A tyrosine, flanked by two others along one helix, stands out in this site on the manganese transport regulator from Bacillota. Around it lie aliphatic side chains and several acidic ones. Every structure and effect described here comes from computational prediction, with no binding measurements behind it.

Target sequence: MSKGFYTFNNYLKSNIGIITASMEDYIEMIYRLSHDKGFTRVGDLSKELNVKPASTTKMIRKLNELSLVIYERYGYIRLTEDGNIYGEYLLYRHNTVEKFLNIIGATKNVLEETEKIEHVLSKDTFERIENFIEIIDNYPIIRERLGNTK

Starting minibinder, 66 residues: MRRLLDFFSEAFIRLLYRRYARENRPKYEAQGMSPEEIERILAEKFAGRIARFFIRLARAERRARR

That tyrosine is Y89 of the target, set between Y86 and Y92. The binder has an N-terminal loop and two helices, and at the outset it cannot be placed reliably on the target. It serves as the current lead until a mutant improves on it. All substitutions are in the binder.

The first mutant, R3H+A11P, changes the loop and helix 1, and predicted affinity decreases. Proline may disturb the helix, but neither design has a dependable pose in which to look for a cause.

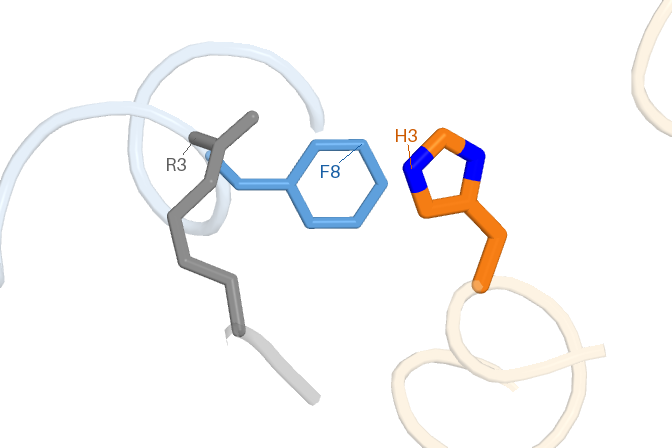
R3H near target F8, with the old side chain in gray, the new one in orange and the target's residues in blue. Throughout, dashed lines are the polar contacts of just the one model drawn; only those that persist from model to model count as bonds in the text.

With S9N+A51V, in the loop and helix 2, predicted affinity also decreases. Both side chains grow a little, but the binder's placement stays uncertain and contacts offer no explanation.

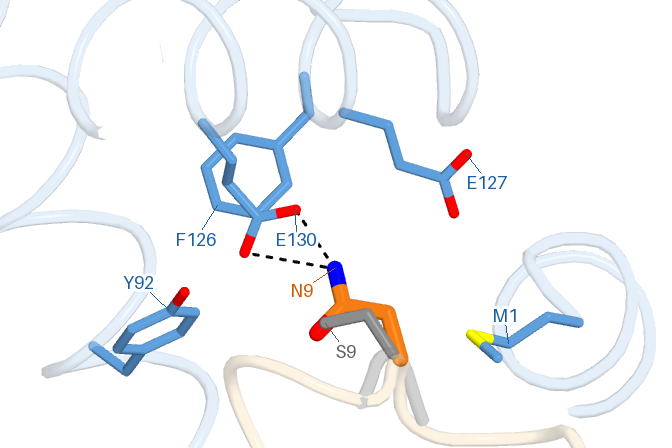
S9N with target Y92, F126, E127 and E130.

D6S+F12M lowers predicted affinity. It removes a charge from the loop and an aromatic ring from helix 1, and without a trustworthy pose neither loss can be tied to the result.

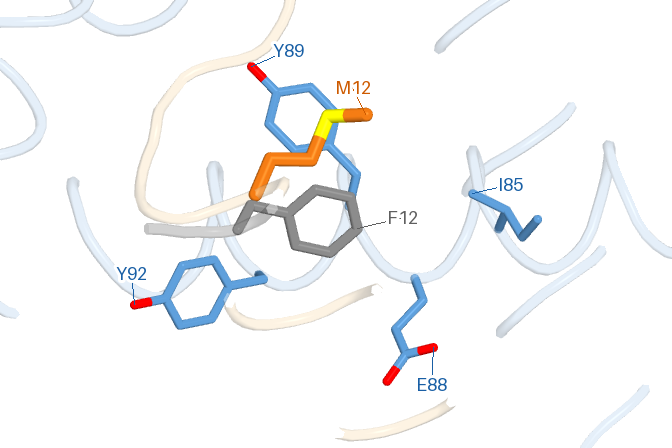
F12M beside target I85, E88, Y89 and Y92.

For F8Y+F53A+I55V, predicted affinity goes down. The loop gains a hydroxyl and helix 2 gives up hydrophobic bulk. That may leave less surface to bury, though there is no settled interface to confirm it.

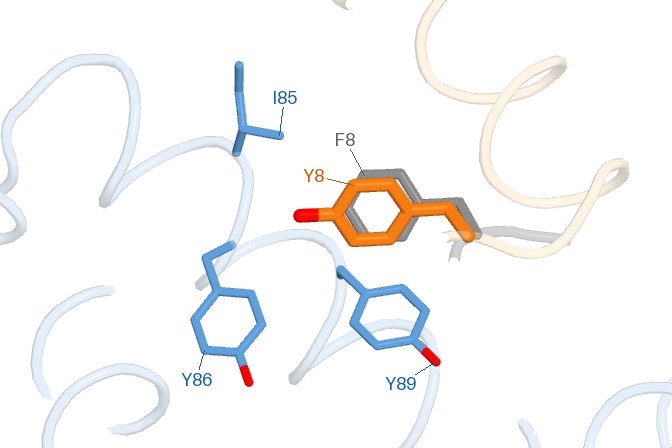
F8Y with target I85, Y86 and Y89.

D6L+R19V+L57A, spread over the loop and both helices, brings another decrease in predicted affinity. Two charged residues become hydrophobic and a leucine is shortened, but the docking is too uncertain to say which matters.

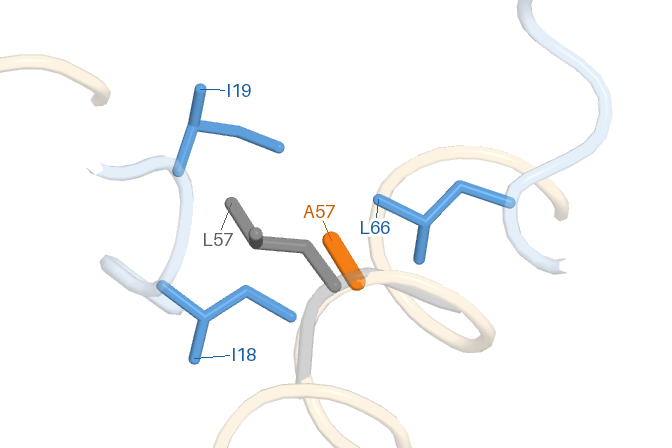
L57A near target I18, I19 and L66.

I50T leaves predicted affinity essentially unchanged. A smaller, polar side chain in helix 2 does not resolve the binder's position, and the starting sequence remains the current lead.

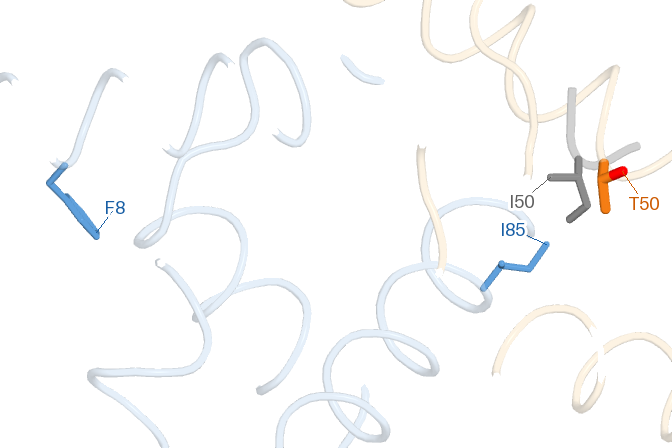
I50T with target F8 and I85.

R2S+A11R increases predicted affinity and becomes the current lead. The binder now takes up a defined pose. Its R11, in helix 1, lies against target E130 and forms a salt bridge with target E134, while its S2, in the loop, makes no lasting contact. A long cationic side chain suits these neighbouring glutamates, so A11R is the likelier contributor, although the two substitutions are not tested apart.

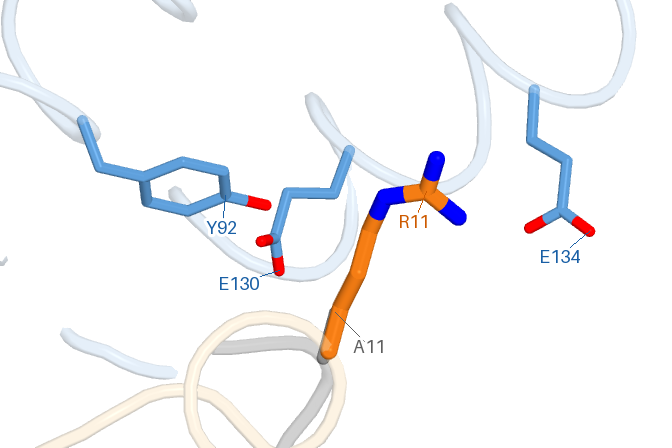
A11R with target Y92, E130 and E134.

Adding D6W+F8T+A60Y decreases predicted affinity, and the pose becomes unreliable again. In the current lead, loop residue D6 grazes target K123, loop residue F8 rests on target I85 and Y89, and A60 of helix 2 meets target L66. Threonine probably covers the hydrophobic patch less well than phenylalanine, but either of the new aromatic rings could also crowd the interface.

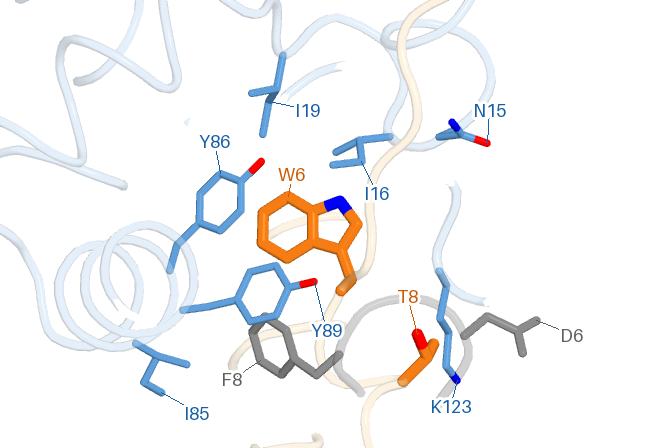
F8T and D6W among target residues including I85, Y86, Y89 and K123.

F12M+F53R causes a large decrease in predicted affinity, and no clear docking survives. In the current lead, binder F12 in helix 1 sits against target E88, Y89 and Y92, and binder F53 in helix 2 against target D82 and I85. The two rings thus hold the same target helix, and removing both plausibly strips out the centre of the interface. Arginine could in principle pair with target D82, but nothing suggests that it compensates.

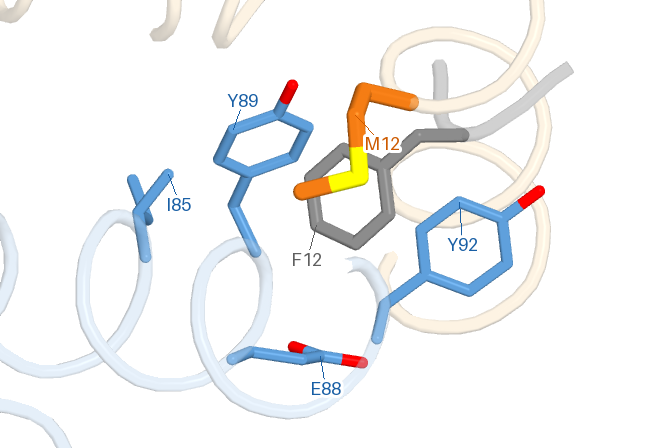
F12M shown against target I85, E88, Y89 and Y92.

With F7I+A60L, predicted affinity holds about level. The binder's loop trades the packing of F7 against target Y86 and Y89 for a backbone hydrogen bond from I7 to Y89, and binder L60 touches target L66 as alanine does. The pose moves, bringing binder R49 against target E81. Gains and losses may cancel, and the pair is not kept.

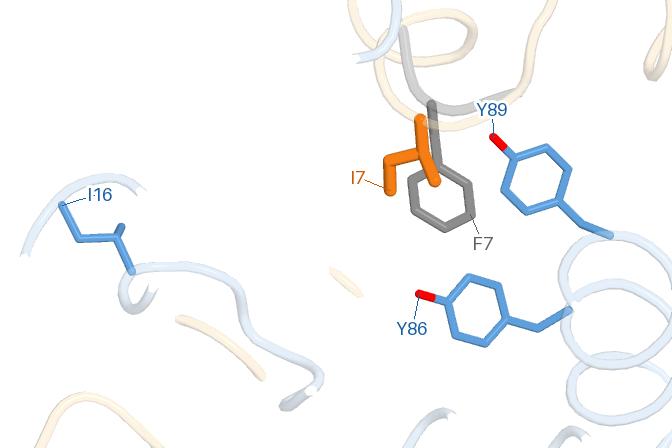
F7I with target I16, Y86 and Y89.

L57M, in helix 2, makes no appreciable difference to predicted affinity. Leucine has no consistent partner here, whereas methionine reaches target I19 and L68 in a shifted pose that again sets binder R49 against target E81. The added contacts bring no evident benefit, so the current lead stands.

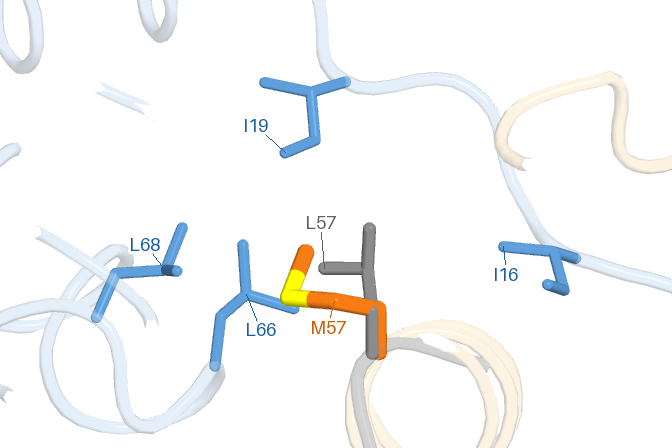
L57M near target I16, I19, L66 and L68.

L4P+S9P+A64L raises predicted affinity, and all three are carried forward. In the loop, P9 gives up serine's hydrogen bond to target E130, stays against target F126 and E127, and adds target Y89. Binder position 4 has no persistent contact before or after. In helix 2, L64 leans on target E65 and L66, where alanine only brushes target I18 and L66. Elsewhere, binder D6 gains a backbone hydrogen bond to target K123, and binder F8 and R49 reach target Y86 and E81, respectively. A stiffer loop and fuller packing at the helix end could both help, but their shares cannot be separated.

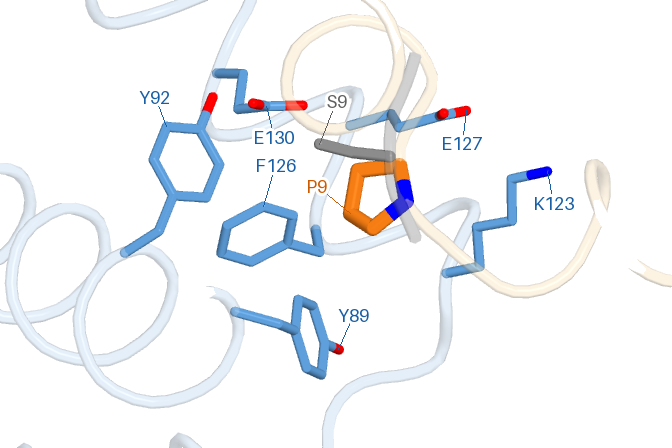
S9P with target Y89, F126, E127 and E130.

On making D6N+R11A+L15E, predicted affinity decreases sharply and the binder loses its defined position. In the current lead, binder R11 lies along target E130, hydrogen bonds to N131 and pairs with E134, a reach that alanine lacks. Binder L15, also in helix 1, covers target Y92, and glutamate there puts a negative charge near an already acidic surface. Either change could be costly. D6N looks milder, since the bond from that position to target K123 involves backbone, but it is not tested alone.

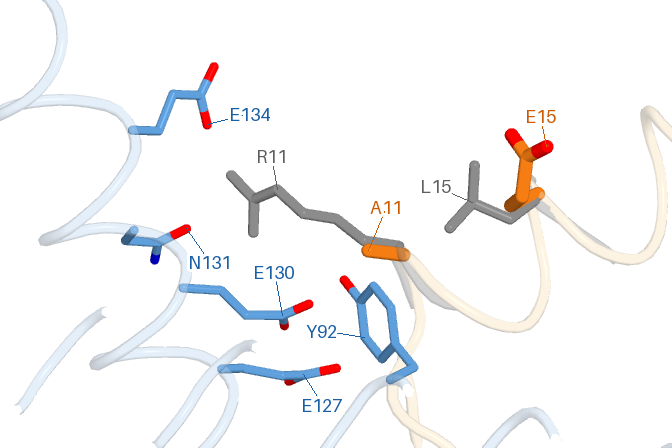
R11A and L15E with target Y92, E130, N131 and E134.

L16S gives an increase in predicted affinity and joins the current lead. Leucine at this helix 1 position only skims target I85 and E88, whereas serine hydrogen bonds to E88. A small hydroxyl group appears to suit the carboxylate better than a poorly buried hydrocarbon. The rest of the interface adjusts too: binder R52 forms a salt bridge with target E81, and binder R49 and L64 reach target I85 and I18, respectively. Binder R11 loses its hydrogen bond to target N131, and binder L57 and A60 part from target L68 and L66.

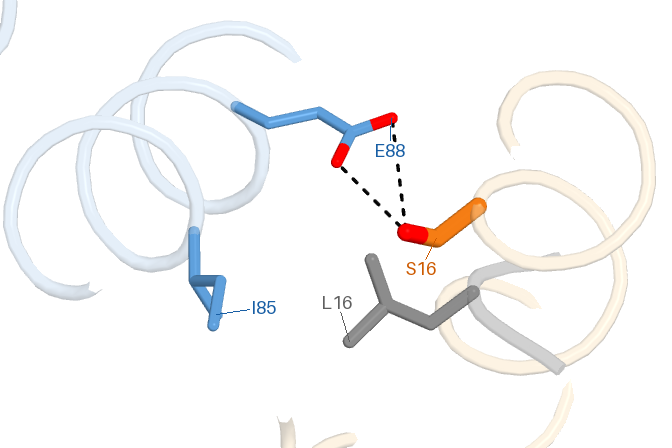
L16S beside target I85 and E88.

With F7A+R56N, predicted affinity increases again, and both are retained. In the loop, A7 contacts target L12, where phenylalanine contacts target Y86. In helix 2, N56 stays against target D82, with a hydrogen bond in place of arginine's salt bridge. Binder A60 regains target L66, while binder F8 leaves target Y86. The smaller side chains may let the binder seat more comfortably, though the contacts alone do not explain the gain or assign it to either substitution.

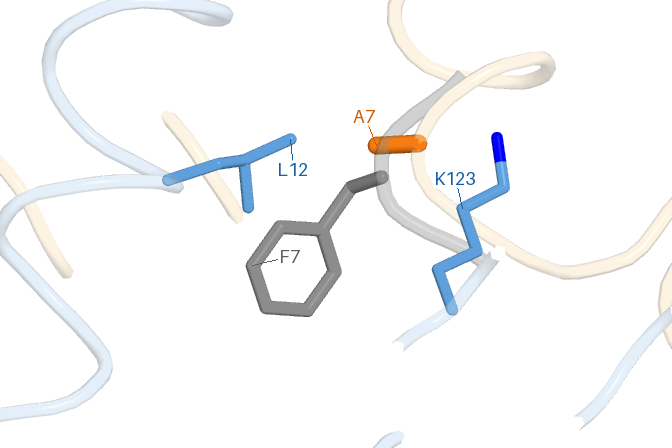
F7A with target L12 and K123.

S2T leaves predicted affinity about where it is and is not adopted. Neither side chain engages the target consistently from this end of the loop, which fits a neutral result.

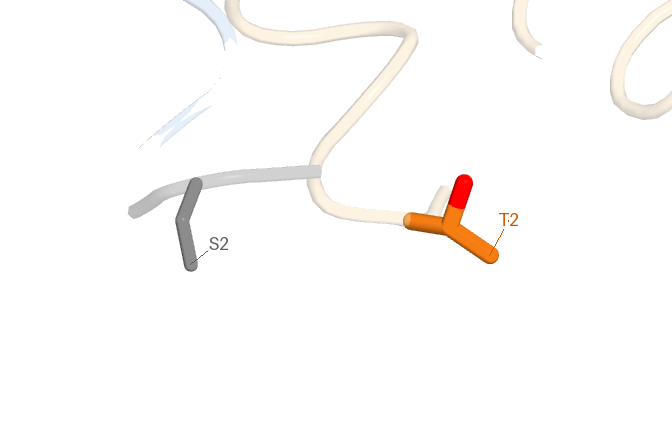
S2T, with no target residue near enough to be drawn.

F12I+S16M, both in helix 1, produces a steep decrease in predicted affinity. Binder I12 still meets target Y89 and Y92 but lacks phenylalanine's contact with E88. Binder M16 lies against target E88 and Y89 without serine's hydrogen bond. As the pose shifts, binder R49 and N56 lose their packing against target I85 and D82. A penalty for methionine would agree with serine outperforming leucine here, though the missing ring may matter as much.

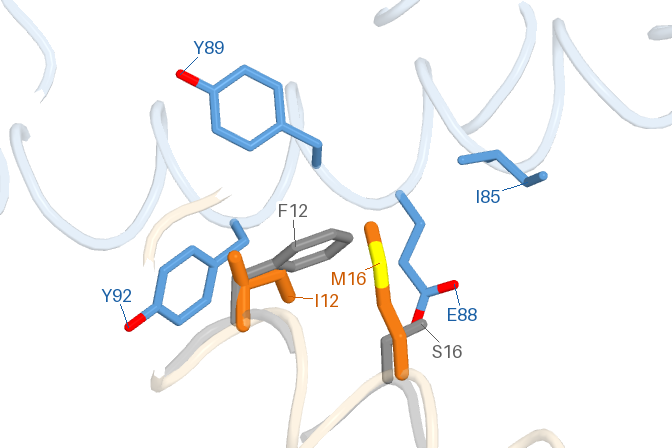
F12I and S16M with target I85, E88, Y89 and Y92.

The best design overall carries R2S+L4P+F7A+S9P+A11R+L16S+R56N+A64L. Its predicted affinity is far higher than that of the start, and its interface is modelled with confidence.

Final sequence: MSRPLDAFPERFIRLSYRRYARENRPKYEAQGMSPEEIERILAEKFAGRIARFFINLARAERRLRR

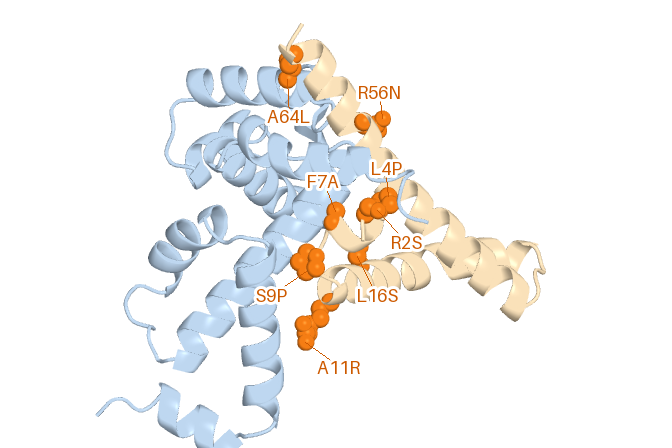
The whole final complex, with the target in pale blue, the binder in pale orange and the side chains that differ from the start as orange spheres.

The predictions favor a binder that covers the target helix bearing I85, Y86, Y89 and Y92 with hydrophobic side chains. Phenylalanines at binder positions 8, 12 and 53 form this core, supported by binder P9, L15 and I50. Helix 2 extends the nonpolar surface, with its F54 on target F8 and L12, its L57 on target I19, and its A60 and L64 on target L66.

Around the core, they favor polar partners for the target's acidic residues: arginine at binder position 11 for E130 and E134, arginine at 49 for E81, serine at 16 for E88 and asparagine at 56 for D82. Of these, only the serine is backed by a substitution made on its own. Alanine suffices at binder position 7, and serine and threonine serve about equally at position 2.

They weigh against replacing the binder's core phenylalanines, removing its arginine at 11 while making 15 acidic, and placing a bulky hydrophobic residue at 16, although most of these warnings rest on combined substitutions.